# Tuning a minibinder against a RatA family toxin

A proline in a short loop between two strands marks one side of this site, and a helical stretch bearing leucines and arginines forms the other. The target is a type II toxin-antitoxin system RatA family toxin from a Xanthomonadales bacterium, and the binder has 93 residues. The structures are computer models, so every effect on binding is a prediction too.

Target sequence: MTVVHRSAIVPLPASALYALVNNVRDYPRWFNWCEGSEVLAEDEHSMHARLDLKVGPMQTAFSTHNRLWPDQRIELSLTDGPLESLSGAWTFKALGEQGCRVGLDLRFEFGGRLLGEAFRRGFEHLANRMVDDFVRVARAQAAEKKHD

Starting binder: SGGMSSEERRRKRRRIRELLEKLAELTPNEELKNAIRLIIREIDKMDEDGGDDEEDDDLFLFLKFFLESVLEIENLSPEEREIVERLLEIVDQ

Here is the predicted structure of the unmutated complex.
Amino acid sequence: MTVVHRSAIVPLPASALYALVNNVRDYPRWFNWCEGSEVLAEDEHSMHARLDLKVGPMQTAFSTHNRLWPDQRIELSLTDGPLESLSGAWTFKALGEQGCRVGLDLRFEFGGRLLGEAFRRGFEHLANRMVDDFVRVARAQAAEKKHD
Amino acid sequence: SGGMSSEERRRKRRRIRELLEKLAELTPNEELKNAIRLIIREIDKMDEDGGDDEEDDDLFLFLKFFLESVLEIENLSPEEREIVERLLEIVDQ
Repeated sequence: MTVVHRSAIVPLPASALYALVNNVRDYPRWFNWCEGSEVLAEDEHSMHARLDLKVGPMQTAFSTHNRLWPDQRIELSLTDGPLESLSGAWTFKALGEQGCRVGLDLRFEFGGRLLGEAFRRGFEHLANRMVDDFVRVARAQAAEKKHD
Repeated sequence: SGGMSSEERRRKRRRIRELLEKLAELTPNEELKNAIRLIIREIDKMDEDGGDDEEDDDLFLFLKFFLESVLEIENLSPEEREIVERLLEIVDQ
């Protein structure tokens, strides 16, 4: 079982970071590692989404059921895909009015031997940079608003 | 940076593909052969679409992970090991 735990402090509100991470539809615009996305179902408390990801040169797709606590938390669990298991959470802790601690905790397992191990290590690498990638997008969007 | 030019990256990718193909032809290990063929298919898609530096870096890192796993195979022949080690030298530059 592989575990990823990352966090960052960002000078933006928790609501802004939550909205960004929950905007699954825009992931392909923002991230080279995401080639496609689809929101299959959603309501106030949950989202079922599919992501088409690149792990190295390899393309894969999986879907998750996400439980939502607006501006605070997004819990993830695998519903379909090549992983044996995936679960975790995004957390957003407000630090005053203009700051946020964004965290990601993931646990996952890949089956198989040669390609499965390469996928595991490649996905681990991707997961370890996801917080930084979302922070980069958040900062870019905030900078654009200031120049408007 | 003083990194690779686009032509150098393309030459590196082509050399990797050639060695992967040699390994797939040589190995009696069907799991390894099938894994290499899948990787080569994806490399060929990258060449058709015109890869960029970020895609190449992601490819090289994934190949490093894959090749390190191949080195753990107990019955890897000396010829197979030599090709794998040569591939690792190329991807680690």

The binder meets the site mainly through helices 2 and 3. Residues below are the binder's unless marked as the target's. Each trial modifies the reference, meaning the best design so far, and is compared with it.

## 1. L32V+A35L

It would seem that L32V+A35L lowers predicted affinity. In helix 2, Leu32 rests against target Leu114, which the shorter valine only grazes. Leu35 keeps alanine's contact with target Leu115 and adds target Met58, but Ile39 shifts from target Leu115 to Pro57. The pair may unsettle an existing hydrophobic fit.

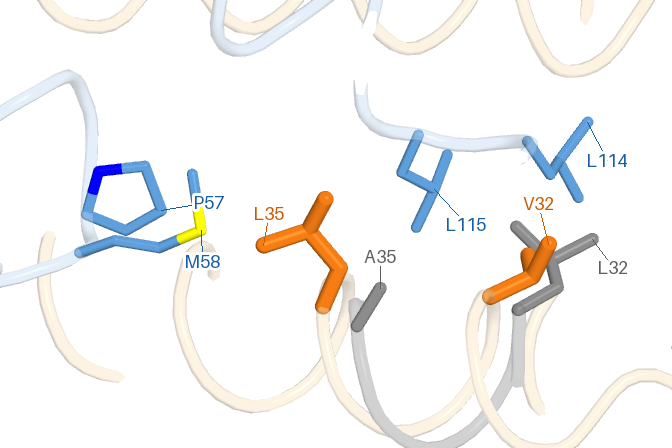
L32V and A35L near target Pro57, Met58, Leu114 and Leu115, with the old binder overlaid on the new pose (old side chains gray, new orange, target residues blue). These views use one predicted model apiece and draw its polar contacts as dashes; the text follows the consensus of the predictions, so the two can differ.

## 2. E42K+E55W

In the models, E42K+E55W appears about neutral for binding. Lys42, in helix 2, keeps glutamate's packing against target Pro57 and Met58 and adds a hydrogen bond to target Gln59. Trp55, in helix 3, trades a salt bridge with target Lys54 for contact with target Pro57. Gains and losses may cancel, and the reference stays.

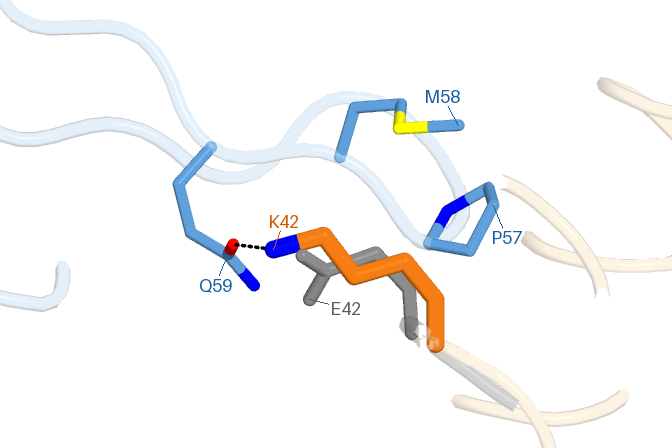
E42K beside target Pro57, Met58 and Gln59.

## 3. L32E+S69E

The computed effect of L32E+S69E on binding is strongly unfavorable. Leu32 normally lies against target Leu114, while Ser69, in helix 3, brushes target Leu114 and Glu117. The variant cannot be placed reliably, so its contacts are unknown. Carboxylates plausibly suit neither a leucine surface nor an acidic neighbor.

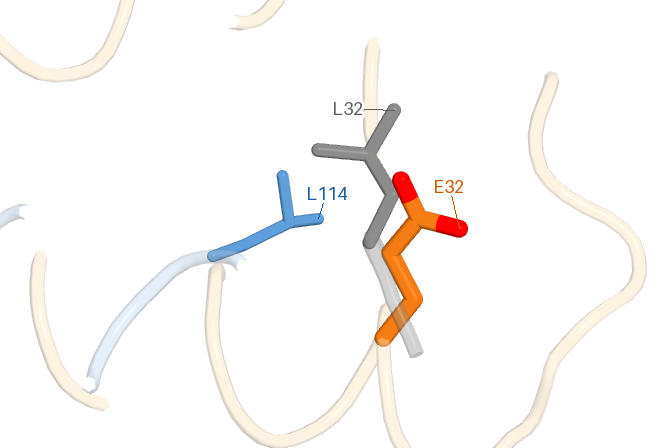
L32E near target Leu114, with the variant overlaid on the earlier design's pose.

## 4. E42T+V70Y

The E42T+V70Y variant is predicted to bind less well than the reference. Thr42 keeps target Pro57 but loses target Met58, and Tyr70 skims target Leu114 just as valine does. Glu31 and Ile39 also lose their packing on target Leu114 and Leu115, respectively, so looser contact along helix 2 may be the cost.

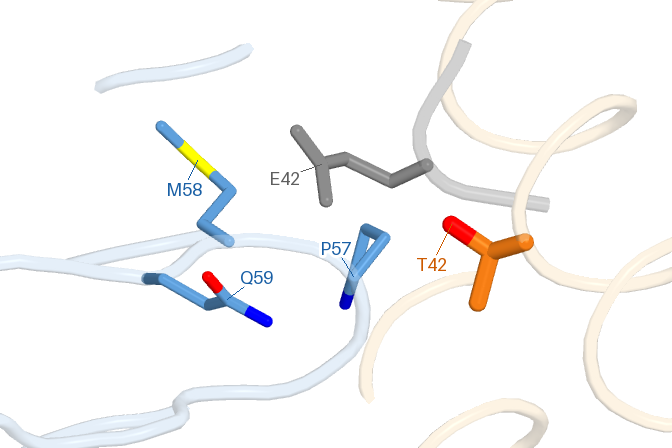
E42T beside target Pro57, Met58 and Gln59.

## 5. L59F+S69K

Once L59F+S69K is introduced, the modeled interaction weakens sharply. Phe59, in helix 3, meets target Pro57 as leucine does. Lys69 presses on target Leu114 and Glu117 more than serine does, but forms no salt bridge, and Ile39 loses target Leu115. The added bulk may keep the helices from seating well.

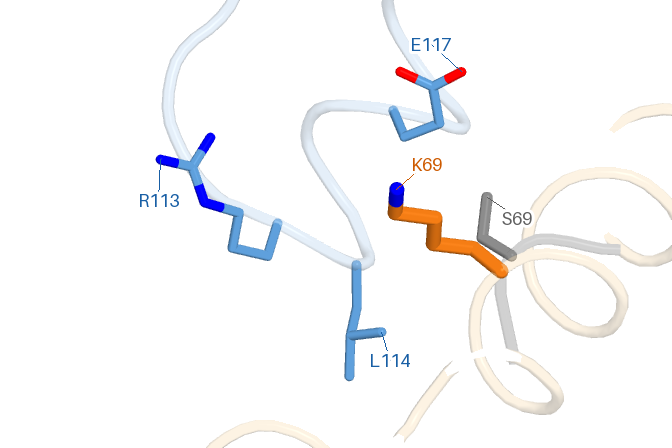
S69K beside target Arg113, Leu114 and Glu117.

## 6. F62N+I73V

With F62N+I73V, predicted binding appears greatly diminished, and no dependable pose emerges. In the reference, Phe62 of helix 3 bridges the site, touching target Val55, Gly56, Pro57 and Met58 on one side and target Leu115, Ala118 and Phe119 on the other. A small, polar asparagine is unlikely to fill that space. Shortening Ile73, a loop residue against target Leu114, could also contribute.

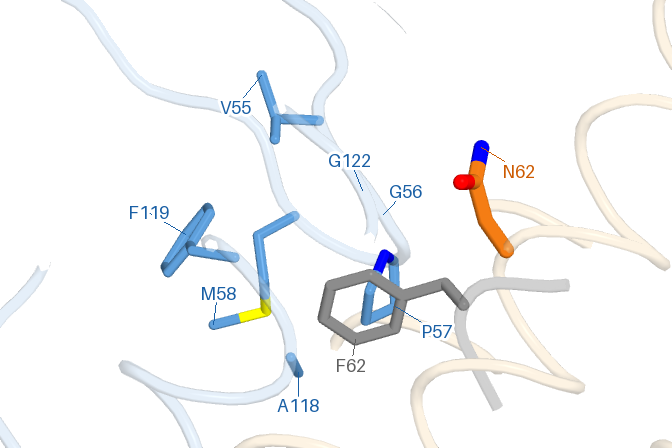
F62N among target Val55, Pro57, Met58, Ala118 and Phe119.

## 7. E42L+L61T

E42L+L61T seems to leave predicted affinity much lower. Leu42 holds target Pro57 but not Met58. In helix 3, Leu61 lies against target His125, whereas the shorter threonine finds no lasting partner. Phe62 also loses target Val55, so the damage may extend into the center of the interface.

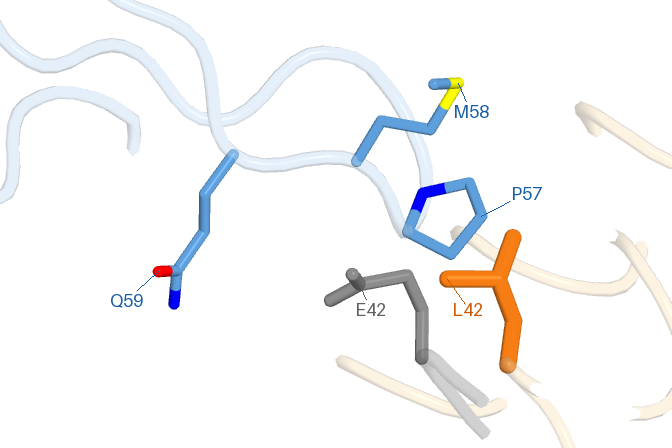
E42L beside target Pro57, Met58 and Gln59.

## 8. L59A+S69A

In the models, L59A+S69A appears to boost binding, and this variant becomes the reference. Ala59 still touches target Pro57. Ala69 settles against target Leu114 and Glu117, which serine only brushes, although Glu54 loses a hydrogen bond to target Asn32. Alanine favors helices, and a methyl group may suit position 69 better than the longer, charged side chains tried there. Neither substitution is tested alone.

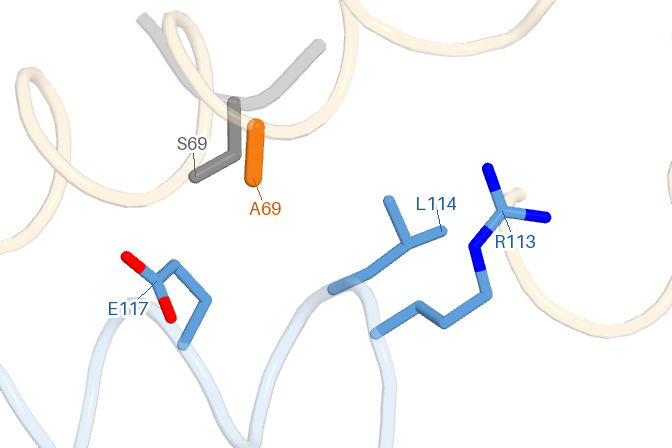
S69A beside target Arg113, Leu114 and Glu117.

## 9. E42G+A59L

The computed effect of E42G+A59L on binding is roughly nil, so the reference stays. Gly42 gives up target Met58 and scarcely reaches target Pro57, while the restored Leu59 contacts that proline as alanine does. Unless the effects cancel, Glu42 is dispensable and position 59 accepts either size.

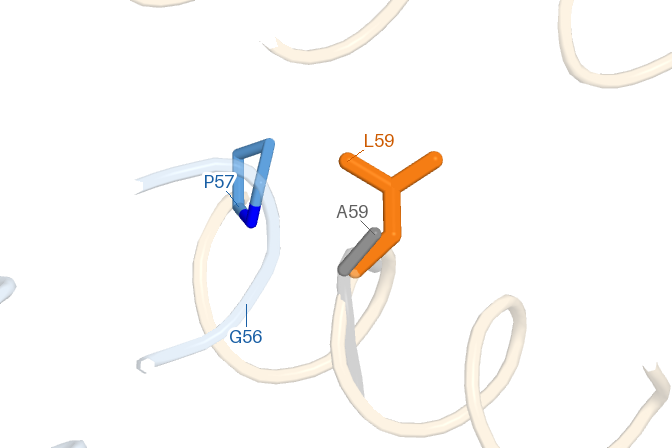
A59L beside target Gly56 and Pro57.

## 10. L38I+F65Q

The L38I+F65Q variant falls far short of the reference in predicted binding. Ile38, in helix 2, turns glancing contacts with target Met58 and Leu115 into closer packing. In helix 3, Phe65 covers target Ala118, Arg121 and Gly122. Glutamine keeps the arginine and hydrogen-bonds to the glycine's backbone but leaves the alanine, while Ala69 loses target Leu114. A hydrogen bond probably cannot replace a flat ring over these small residues.

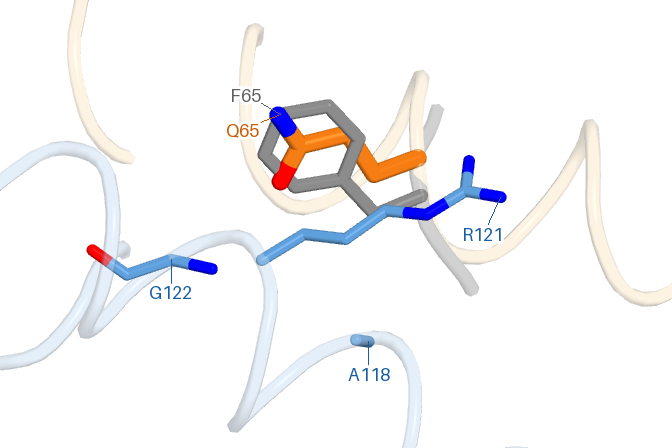
F65Q beside target Ala118, Arg121 and Gly122.

## 11. L32Y+D58E

After L32Y+D58E, the modeled interaction weakens. Glu58, in helix 3, preserves aspartate's salt bridge with target Arg129 and adds a hydrogen bond to target His125. Tyr32 still meets target Leu114, but Glu31 and Ala69 both lose that residue. The larger ring may be displacing its neighbors.

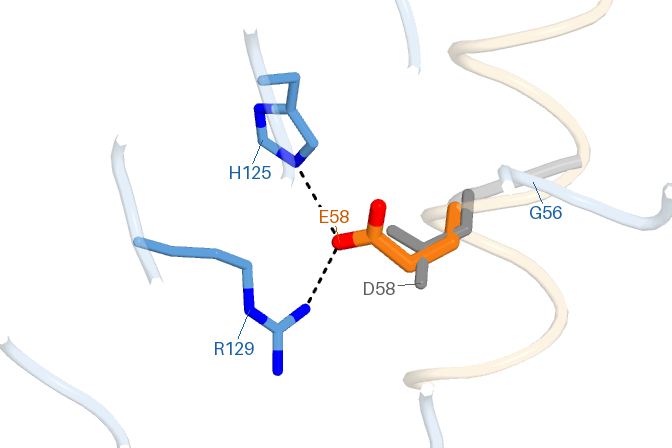
D58E beside target Gly56, His125 and Arg129.

## 12. L32Y+F62V

With L32Y+F62V, predicted binding appears severely reduced, and the binder's placement is uncertain. Tyrosine again replaces the leucine against target Leu114, but the drop is larger than in trial 11, which casts suspicion on F62V. Valine is hydrophobic, yet probably too short to span target Pro57 to Phe119 as Phe62 does.

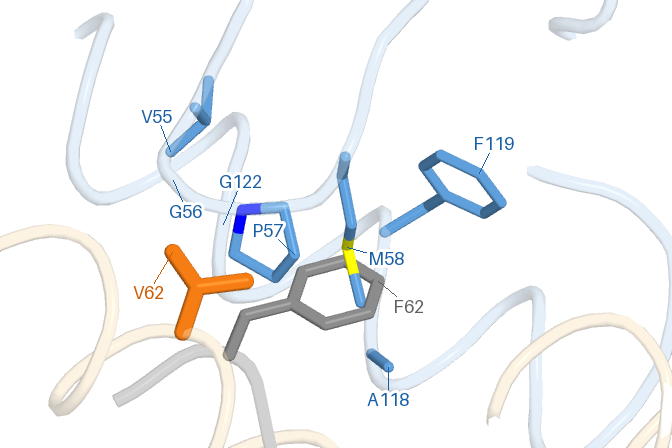
F62V among target Val55, Pro57, Met58, Ala118 and Phe119.

## 13. E42G+D58F

It would seem that E42G+D58F raises predicted affinity, making this the new reference. Phe58 exchanges the salt bridge with target Arg129 for packing against target Val55, Gly56, Gly122, His125 and Leu126. One turn from Phe62, it gives helix 3 another ring bridging both sides of the site. Gly42 again only skims target Pro57, and Leu38 closes on target Leu115. Since E42G brings no gain in trial 9's pairing, Phe58 is the likelier cause, though it is not isolated.

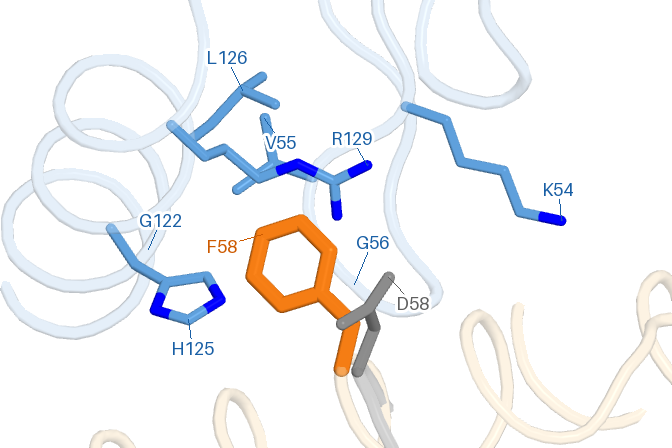
D58F among target Val55, Gly56, Gly122, His125, Leu126 and Arg129.

## 14. E31R+E68V

In the models, E31R+E68V appears to compromise binding badly. Arg31, in helix 2, loses most of glutamate's contact with target Leu114 and brings positive charge near target Arg113. Val68, in helix 3, gives up the salt bridge with target Arg121 and finds no stable replacement. Ala69 loses target Leu114, while Lys45 gains target Gln59. A poorer charge match to the target's arginines is a plausible explanation.

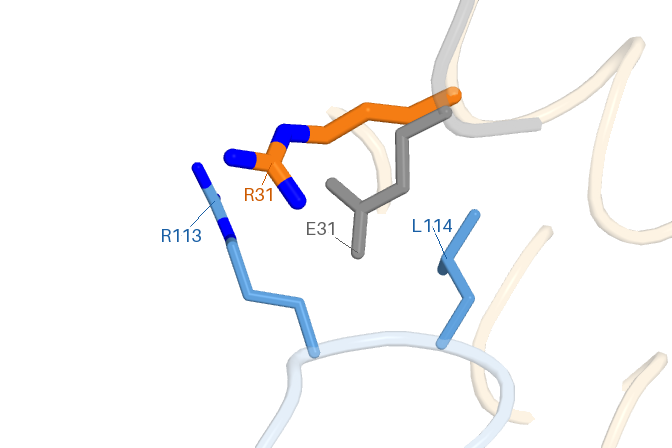
E31R beside target Arg113 and Leu114.

## 15. A35S+L38K

The computed effect of A35S+L38K on binding is negligible, and the reference stays. Both helix 2 positions contact target Leu115 before and after. Serine is close to alanine in size, and lysine's hydrocarbon stem can presumably stand in for leucine.

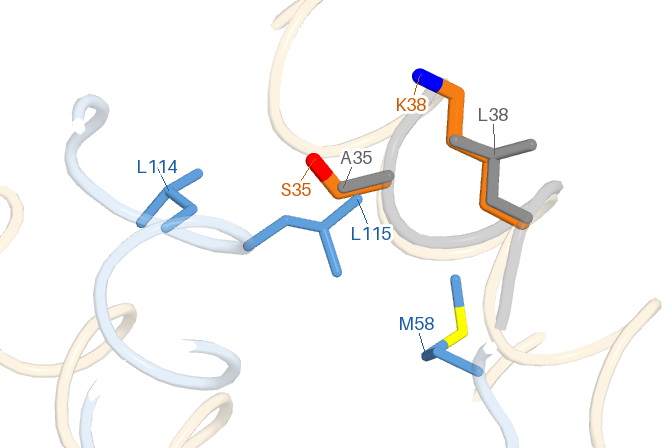
A35S and L38K beside target Met58, Leu114 and Leu115.

## 16. E31D+M46L

The E31D+M46L variant roughly matches the reference in predicted binding and is not adopted. The shorter Asp31 slips off target Leu114 while keeping its negative charge. Leu46, also in helix 2, leaves methionine's partner, target Pro57, and just brushes target Lys54. Both original contacts appear to be peripheral.

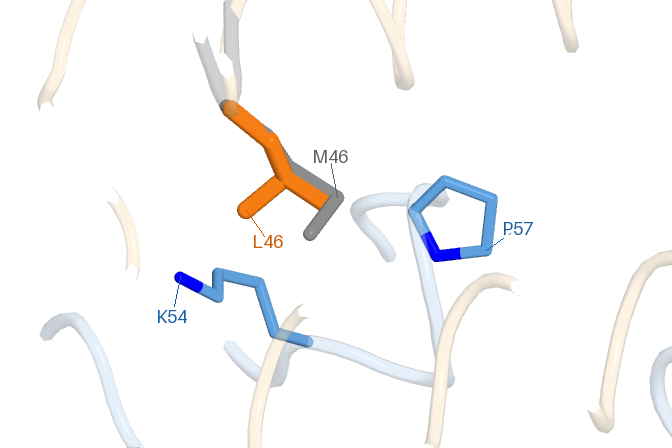
M46L beside target Lys54 and Pro57.

## What the predictions favor

The best design comes from trial 13 and carries E42G+D58F+L59A+S69A. It is predicted to bind better than the starting binder, with a confidently modeled interface.

Final binder: SGGMSSEERRRKRRRIRELLEKLAELTPNEELKNAIRLIIRGIDKMDEDGGDDEEDDFAFLFLKFFLEAVLEIENLSPEEREIVERLLEIVDQ

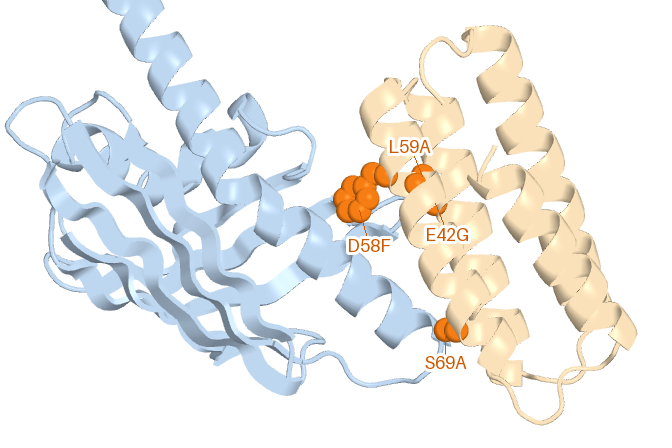
The final complex, with the target pale blue, the binder pale orange and side chains that differ from the start as orange spheres.

Because all substitutions come in pairs, preferences at single positions are inferences. The predictions favor an aromatic face on helix 3, with Phe58 and Phe62 bridging the target's Pro57 loop and its helical stretch, and Phe65 covering target Ala118 and Gly122. Leu61 supports that face at target His125. Leu32, Ile39, Phe66 and Ile73 supply hydrophobic cover for target Leu114 and Leu115, where a small alanine at 69 also seems to fit.

At the edges, the models favor keeping Glu54 and Glu68 opposite target Arg129 and Arg121. Positions 35, 38, 42, 46 and 59 tolerate some variation. The changes to avoid are shrinking Phe62, making 61 or 65 polar, replacing Leu32, putting a long charged side chain at 69, and stripping negative charge from 31 and 68 together.